Recognition of a DUF4406 domain-containing protein by an antibody Fv

Target, a DUF4406 domain-containing protein: MRLFVIGPVTGIEDNNRPAFEAAARELHEALGCAVEIPHDTVPPDATWDAAMRLSIRAMMACDAVAMLDGWQGSRGASLEYNLAWDVGLGAKPVGWWLMQPRQVTPPPPCT

Starting antibody Fv: VH: DVQLVESGGGLVQPGGSRKLSCSASGFTFSNYDMHWVRQAPEKGLEWVAYILRGGSPIYYADTVKGRFTISRDDPKNTLFLQMTSLRSEDTAMYYCVRDDDRPGRERTIFWGQGTTLTVSS VL: DIVMTQATSSVPVTPGESVSISCRSSKSLLDPLRNEELYWFLQRPGQSPQLLIYRASNRYSGVPDRFSGSGSGTAFTLTISRLEAEDVGVYYCMQDLRFTWTFGAGTKLELK

Structure prediction before any mutation:
């Protein structure tokens, strides 16, 4: 299983990377699954349109979505959530994922 | 109209296998999380399995782990429960349950009619 | 695991009276993203369960206003005012704080 993290980016110091990285580590340790964040694909100086196209592409390569606190107040995160919903991609808050049991069989290491 | 129609129950010997199906109609099946819940004769409700929309993750009750497999075929609007190594304790009415927990919306939980599985003693 | 306890298994009732059904959880059901993850279902004789109350106190659409839910943390109550004959059946509480649903053993309301 591969999770993609969405949440507020615009107007936050360092594009909110510390919060995304902290959530990704916590999810990986709790679930034993691969966790992706947009910051690993999206250049920090990208325009909003370019950032969204890259983030959506990365999200579509994942199996499900984890939403950071405050995602409803973010234009970009709200768009990503609604798109995930419309294409049948599962999406739950980070807190929901952290309450889930570990995966029975961990995925192979990523390259 | 929204419908969930379970099938595939009946009489099975202990140690046997059975696949339950749940046919969905009247709504976009792929948009929903799905559960199996069972009720033994004259007993309460016991959650069995969960599958997120999109097909992952999947979770099981400890009482069925390693024996039961939940799956979904979204193009066919069908939920499945593959059961193996059946025991008399698995005798129950099995319900297919549709779950919608979207943020900011009314929670909805809709139950099918159920199908009876009997594991003969 | 979260254990759900409905201490009373059966309550004889008369139409027109008010009835309260209790449910306790072994852990707080308060979710920081959602308030109280406690749910009430009614299973009428020969029927599938149906949702009455979600998140402890919210009446599901189409449920009569004589049904009300209250409580928080680990203690919850379903109250039926002016009970009607069609309200007989088994009432289950359920927790949804985690992926697994856990049900109480049920409280049966029967006419007498």
């Amino acid at each position: 299983m591969r999770l993609f993290v969405i949440g507020p980016v615009t107007g936050i110091e360092d594009n909110n990377r510390p919060a995304f990285e902290a959530a990704a580590r916590e999810l990986h340790e709790a679930l034993g699954c691969a966790v992706e964040i947009p910051h690993d694909t999206v250049p920090p100086d990208a325009t909003w349109d370019a950032a969204m196209r890259l983030s959506i592409r990365a999200m579509m390569a994942c199996d499900a979505v984890a939403m950071l606190d405050g995602w409803q107040g973010s234009r970009g995160a709200s768009l990503e959530y609604n798109l995930a919903w419309d294409v049948g991609l599962g999406a739950k808050p980070v807190g929901w994922w952290l309450m889930q049991p570990r995966q029975v069989t961990p995925p192979p290491p990523c390259t | 109209d929204v419908q969930l129609v379970e099938s595939g129950g009946g009489l099975v010997q202990p140690g046997g296998s059975r696949k339950l199906s749940c046919s969905a109609s009247g709504f976009t099946f792929s948009n929903y999380d799905m559960h199996w819940v069972r009720q033994a004769p004259e007993k309460g409700l016991e959650w069995v399995a969960y599958i997120l929309r999109g097909g992952s993750p999947i979770y099981y009750a400890d009482t069925v782990k390693g024996r039961f497999t939940i799956s979904r075929d979204d193009p066919k609007n069908t939920l499945f429960l593959q059961m193996t190594s059946l025991r008399s304790e698995d005798t129950a009415m099995y319900y297919c349950v549709r779950d919608d927990d979207r943020p900011g919306r009314e929670r909805t939980i809709f139950w099918g009619q159920g199908t009876t599985l009997t594991v003969s003693s | 695991d979260i254990v759900m306890t409905q201490a009373t298994s059966s309550v004889p009732v008369t139409p027109g009276e008010s009835v309260s059904i209790s449910c306790r959880s072994s852990k707080s059901l308060l979710d920081p993203l959602r308030n109280e993850e406690l749910y009430w279902f009614l299973q009428r004789p020969g029927q599938s369960p149906q949702l009455l109350i979600y998140r402890a106190s919210n009446r599901y659409s189409g449920v009569p206003d004589r049904f009300s839910g209250s409580g928080s943390g680990t203690a919850f109550t379903l109250t039926i005012s002016r009970l009607e004959a069609e309200d007989v059946g088994v009432y289950y509480c359920m927790q949804d704080l985690r992926f697994t649903w856990t049900f109480g053993a049920g409280t049966k309301l029967e006419l007498k």

Residues are numbered sequentially along each chain, with HC marking the antibody's heavy chain and LC its light chain. All structures and binding effects described here were inferred by computation, and none was observed in an experiment.

The site on the target was rich in aromatic side chains, including the helical residues Trp71, Tyr81, Trp85, Trp96 and Trp97. A loop from Gly88 to Gly90 offered exposed backbone and led into a short strand bearing Lys92 and Pro93. Met99, Gln100, Pro101 and the N-terminal Met1 also formed part of the surface. The starting antibody met this site mainly through its HC loops, with HC Asp33 and HC Asp101 forming salt bridges to target Lys92. Each round mutated the current lead, which was initially the starting antibody.

Round 1. HC Tyr59→Asp replaced a CDR-H2 ring that rested against target Gln100 and Pro101. The model suggested that this mutation severely hindered recognition of the target, and it was dropped. The variant could not be placed on the target with confidence. Aromatic faces pack well against proline rings, and a short carboxylate probably supplied neither the reach nor the nonpolar surface to stand in.

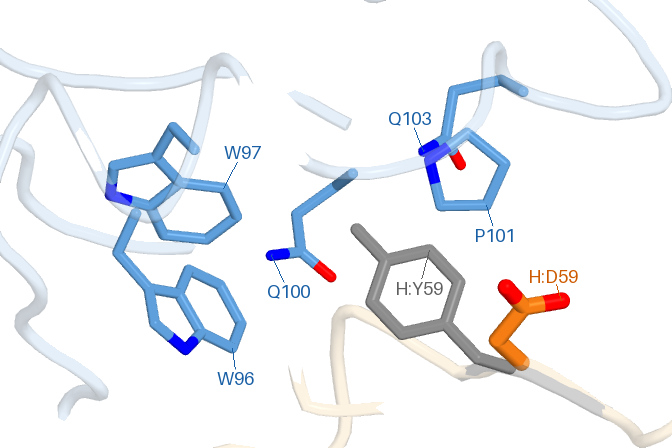
HC Tyr59→Asp overlaid on the lead's pose near target Gln100 and Pro101, with the old side chain gray, the new one orange and target residues blue. The close-ups each come from a single predicted structure, whose polar contacts are dashed; the discussion ignores those that don't recur across predictions.

Round 2. HC Tyr50→Lys altered another CDR-H2 aromatic, which lay against target Trp96. Of the current lead and the variant, the better predicted binder was the lead, which was kept. No reliable binding mode emerged for the variant. Lysine can interact favorably with tryptophan, but here it may have been a poor substitute for a rigid ring, and it brought positive charge into the neighborhood of target Lys92.

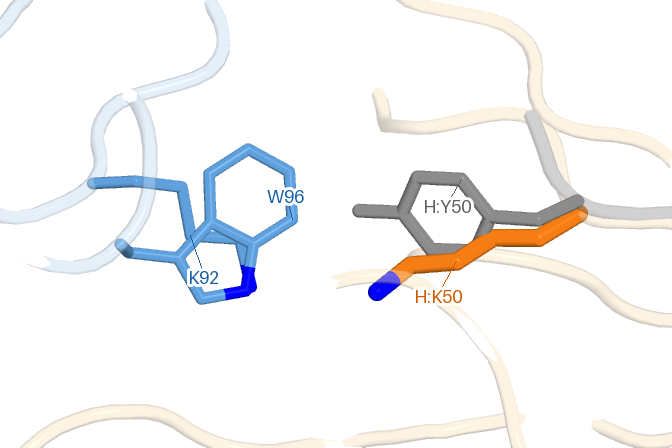
HC Tyr50→Lys overlaid on the lead's pose, with target Lys92 and Trp96.

Round 3. HC Leu52→Met changed a CDR-H2 side chain nestled among target Gly90, Lys92 and Trp97. With the current lead as the baseline, the mutation raised predicted affinity, and the variant became the new lead. Methionine preserved those contacts and also reached target Trp96. Its longer, unbranched chain probably followed the contour of the surface more closely, and its polarizable sulfur was well suited to aromatic neighbors.

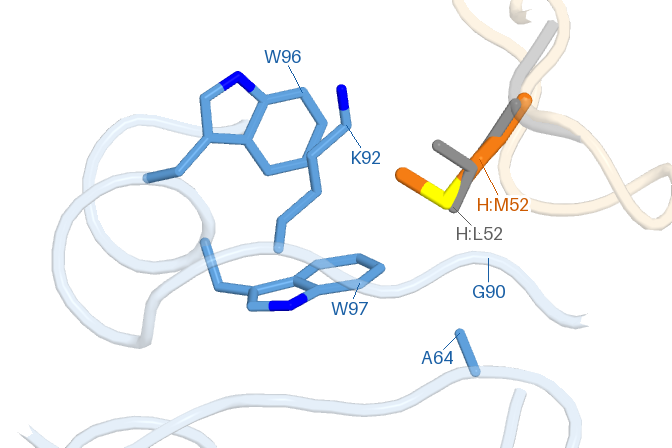
HC Leu52→Met with target Gly90, Lys92, Trp96 and Trp97.

Round 4. HC Ser56→Phe/LC Leu97→Asp changed both chains at once. The CDR-H2 serine had only grazed target Met1, Asp63 and Ala64, while the CDR-L3 leucine packed against target Met99. With both mutations made, binding was expected to be much poorer, and neither was retained. The arrangement of the complex became uncertain. The phenyl ring may have crowded the interface, or the carboxylate may have spoiled a hydrophobic contact, but the two effects could not be separated.

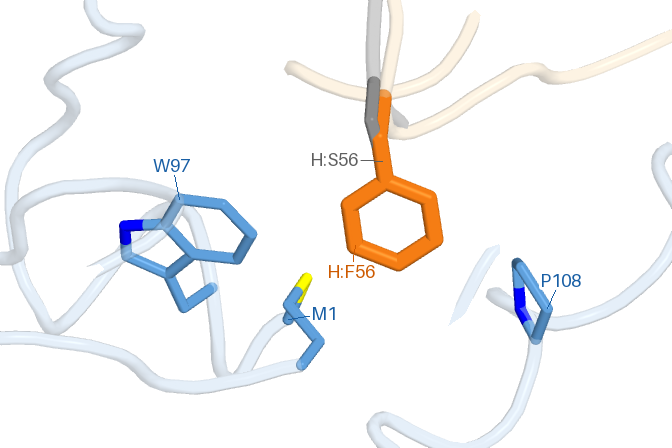
HC Ser56→Phe with target Met1, Trp97 and Pro108.

Round 5. HC Tyr59→Arg put a long, positively charged side chain in place of the ring beside target Gln100 and Pro101. According to the model, this greatly weakened the interface, so the lead stood. As with aspartate, there was no trustworthy structure for the complex. Since a short anion and a long cation both fared badly, the loss of the aromatic face was a likelier cause than the sign of the charge.

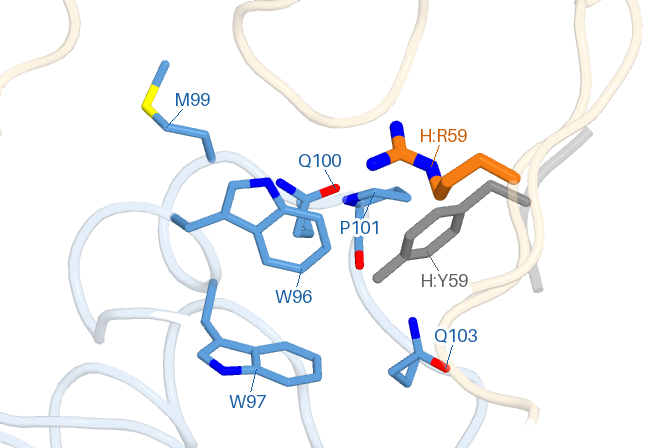
HC Tyr59→Arg overlaid on the lead's pose near target Gln100, Pro101 and Gln103.

Round 6. HC Met52→Phe introduced a ring where methionine touched target Gly90, Lys92, Trp96 and Trp97. The variant's predicted engagement with the target faded sharply, and methionine was kept. The antibody adopted a different pose, in which the phenylalanine had no consistent contact with the target. Leucine and methionine had both been accommodated, so the space apparently suited an aliphatic chain but was too tight for a broad, rigid ring.

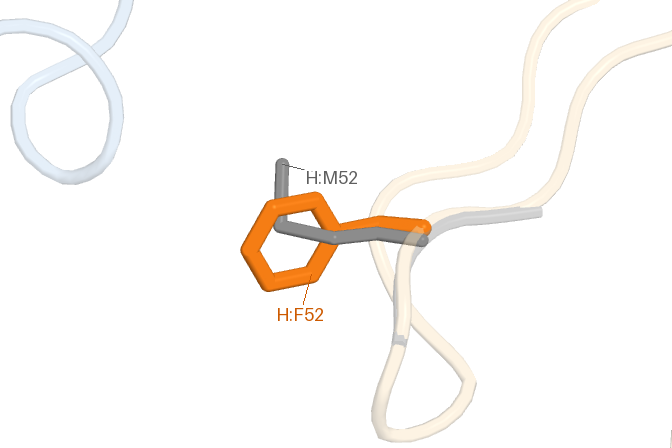
HC Met52→Phe, with the earlier binder overlaid on the variant's pose and no target residue near enough to be drawn.

Round 7. HC Pro57→His replaced a CDR-H2 residue that sat against target Met1 and Trp97. The model suggested that the mutation strongly impaired recognition, and it was discarded. The variant lacked a well-defined position on the target. Proline offers a compact nonpolar surface and also restrains the backbone, so the larger, more polar histidine may have disturbed the packing, the shape of the loop, or both.

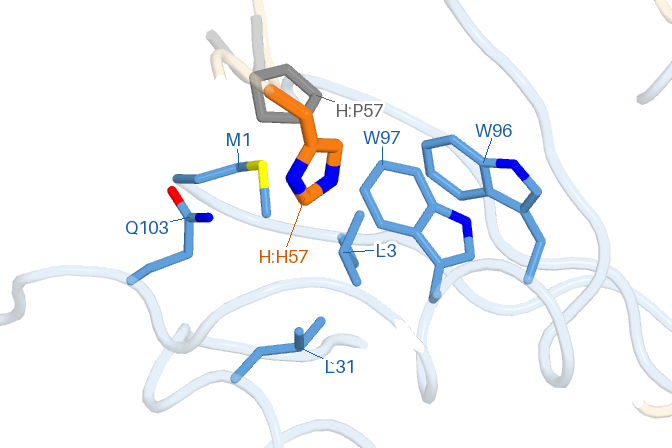
HC Pro57→His overlaid on the lead's pose near target Met1, Trp96 and Trp97.

Round 8. HC Arg102→His changed a CDR-H3 side chain that lay on target Trp85. Between the current lead and this variant, neither was clearly the better predicted binder, and arginine stayed. Histidine packed against target Tyr81 as well as Trp85. Elsewhere, HC Arg105 met target Trp85 and LC Pro32 met target Gly95, but the main-chain hydrogen bond between HC Arg53 and target Gly90 disappeared. These gains and losses may have roughly canceled.

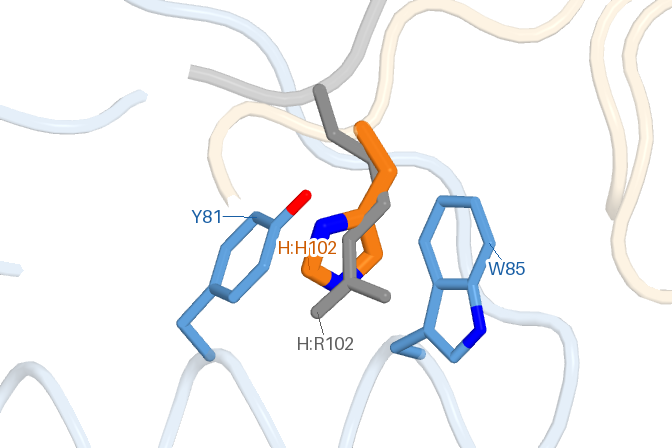
HC Arg102→His with target Tyr81 and Trp85.

Round 9. HC Arg102→Leu exchanged the same arginine on target Trp85 for an aliphatic residue. Relative to the current lead, this lowered predicted affinity by a wide margin, and it was not adopted. The model settled on no dependable binding geometry. Arginine and histidine both carry flat, nitrogen-containing groups that can stack on an indole ring, whereas leucine does not. That shared character probably mattered more here than hydrophobicity.

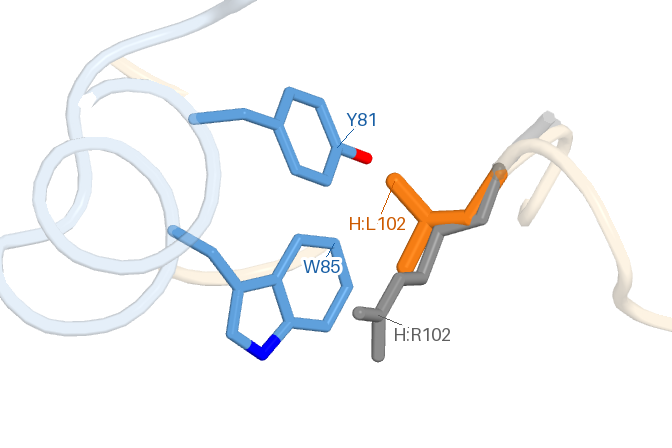
HC Arg102→Leu overlaid on the lead's pose, with target Tyr81 and Trp85.

Round 10. HC Asp100→Glu/LC Phe99→Met altered CDR-H3 and CDR-L3 together. The aspartate had only brushed target Trp85, and the phenylalanine had packed against target Gln100 and Pro101. With this pair in place, binding was expected to be better, and both mutations entered the lead. HC Glu100 now packed on target Trp85, while LC Met99 lay against target Trp96 and made a backbone hydrogen bond to target Gln100. In addition, LC Arg98 hydrogen-bonded to the backbone of target Met99, LC Thr100 met target Pro101, and LC Pro32 met target Gly95, although HC Asn31 lost touch with target Trp85. Glutamate's extra methylene may have supplied reach, and the flexible methionine may have let CDR-L3 settle closer. Neither mutation was tested alone, so the gain belonged to the pair.

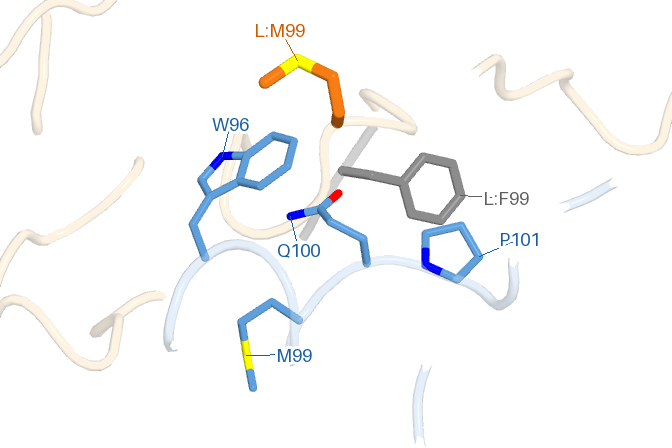
LC Phe99→Met with target Trp96, Met99, Gln100 and Pro101.

Round 11. LC Met99→Asn placed a short amide where methionine contacted target Trp96 and Gln100. The model indicated that this weakened the interface, and methionine remained. Asparagine packed against target Gln100 and Pro101, much as phenylalanine had, but lacked the Trp96 contact and the backbone hydrogen bond. LC Pro32 and LC Thr100 also lost their contacts with target Gly95 and Pro101. A long, pliable, nonpolar chain thus seemed to help seat the surrounding LC loops.

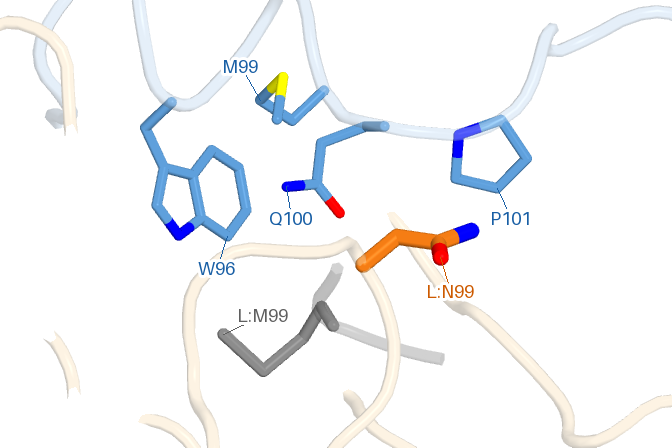
LC Met99→Asn with target Trp96, Gln100 and Pro101.

Round 12. LC Leu33→Tyr changed a CDR-L1 residue that touched target Pro93. The variant's predicted engagement with the target intensified, and it became the current lead. Tyrosine kept the Pro93 contact, extended to target Gly95 and formed a hydrogen bond with that residue's backbone. Glycine leaves its main chain accessible, which probably favored a side chain combining a packing surface with a polar tip.

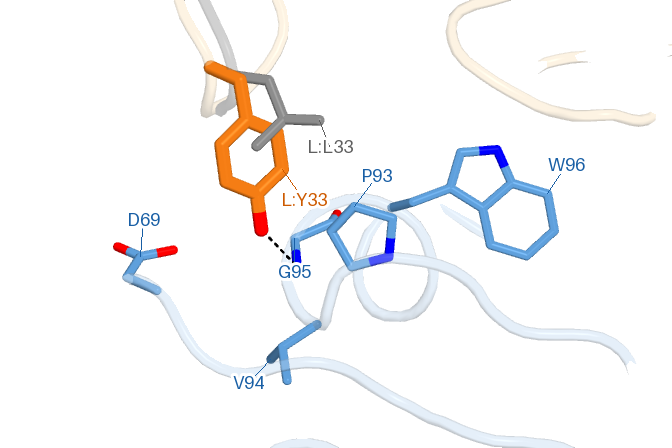
LC Leu33→Tyr with target Pro93, Val94, Gly95 and Trp96.

Round 13. HC Ile58→Thr altered a CDR-H2 residue that had no persistent contact with the target. The model suggested that recognition was essentially unaffected, and the lead kept isoleucine. Threonine made only a glancing contact with target Gln103. Both side chains are β-branched, and at a position contributing so little directly, the change in polarity probably had little to act on.

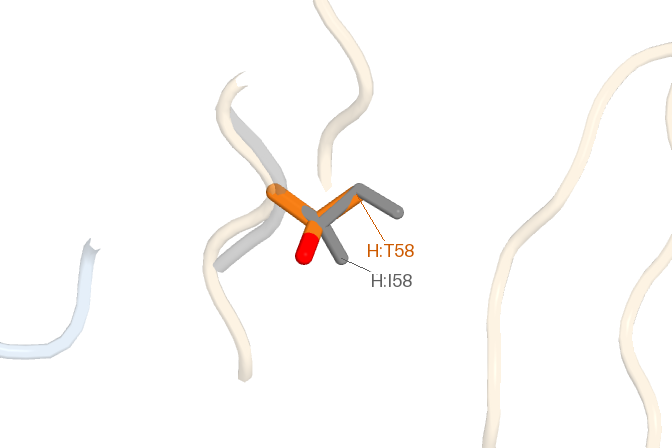
HC Ile58→Thr, with no target residue near enough to be drawn.

Round 14. HC Gly54→Thr added a side chain to a CDR-H2 residue whose main chain hydrogen-bonded to that of target Gly88. Of the two designs, the current lead was by far the better predicted binder, and glycine was retained. Threonine packed against target Leu89, but the bond to Gly88 was gone. The adjacent HC Arg53 lost both its packing on target Leu89 and Gly90 and its main-chain bond to Gly90. New contacts from HC Tyr50 to target Trp96 and from LC Arg98 to target Met99 did not compensate. Glycine's small size and conformational freedom had probably allowed the two backbones to pair.

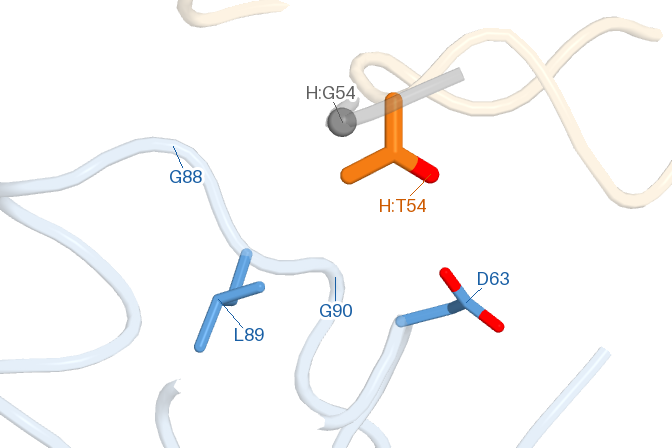
HC Gly54→Thr with target Gly88, Leu89 and Gly90.

The best design overall was the lead from round 12, which carried HC Leu52→Met/HC Asp100→Glu/LC Leu33→Tyr/LC Phe99→Met. It was predicted to bind far better than the starting antibody, and its interface was modelled with confidence.

Final antibody Fv: VH: DVQLVESGGGLVQPGGSRKLSCSASGFTFSNYDMHWVRQAPEKGLEWVAYIMRGGSPIYYADTVKGRFTISRDDPKNTLFLQMTSLRSEDTAMYYCVRDEDRPGRERTIFWGQGTTLTVSS VL: DIVMTQATSSVPVTPGESVSISCRSSKSLLDPYRNEELYWFLQRPGQSPQLLIYRASNRYSGVPDRFSGSGSGTAFTLTISRLEAEDVGVYYCMQDLRMTWTFGAGTKLELK

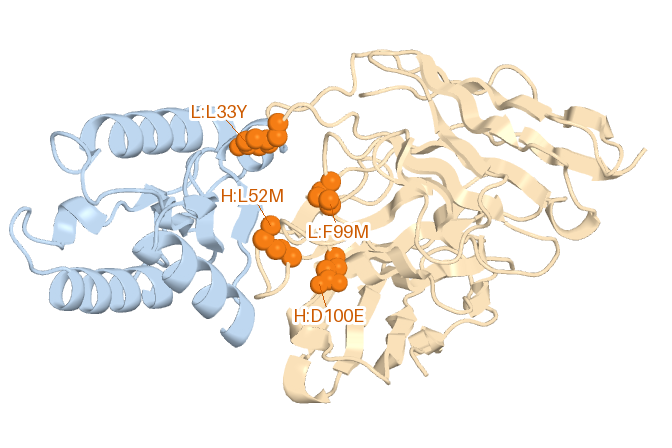
The whole final complex, with the target pale blue, the antibody pale orange and the side chains that differ from the start shown as orange spheres.

The predictions favored a binder that paired with the target's exposed backbone and fitted closely around its tryptophans. CDR-H2 carried much of the interface. Arginine and glycine at HC 53 and 54 bonded to the target's Gly88–Gly90 loop, and a flexible methionine at HC 52 reached target Trp96 and Trp97. Proline at HC 57 and tyrosines at HC 50 and 59 were preferred to every replacement tried, although HC Tyr50 was not among the final contacts. HC Asp33, never mutated, kept its salt bridge to target Lys92.

Target Trp85 was best served by a flat, polar group at HC 102, either arginine or histidine, and was also contacted by HC Glu100. On the LC side, the predictions favored tyrosine at LC 33 for target Pro93 and Gly95, and methionine at LC 99 for target Trp96, with CDR-L3 hydrogen-bonding to target Met99 and Gln100. They argued against charged replacements for the CDR-H2 tyrosines, a bulky ring at HC 52, a branched side chain at HC 54, histidine at HC 57, leucine at HC 102 and a short amide at LC 99. Phenylalanine at HC 56 and aspartate at LC 97 were disfavored in combination.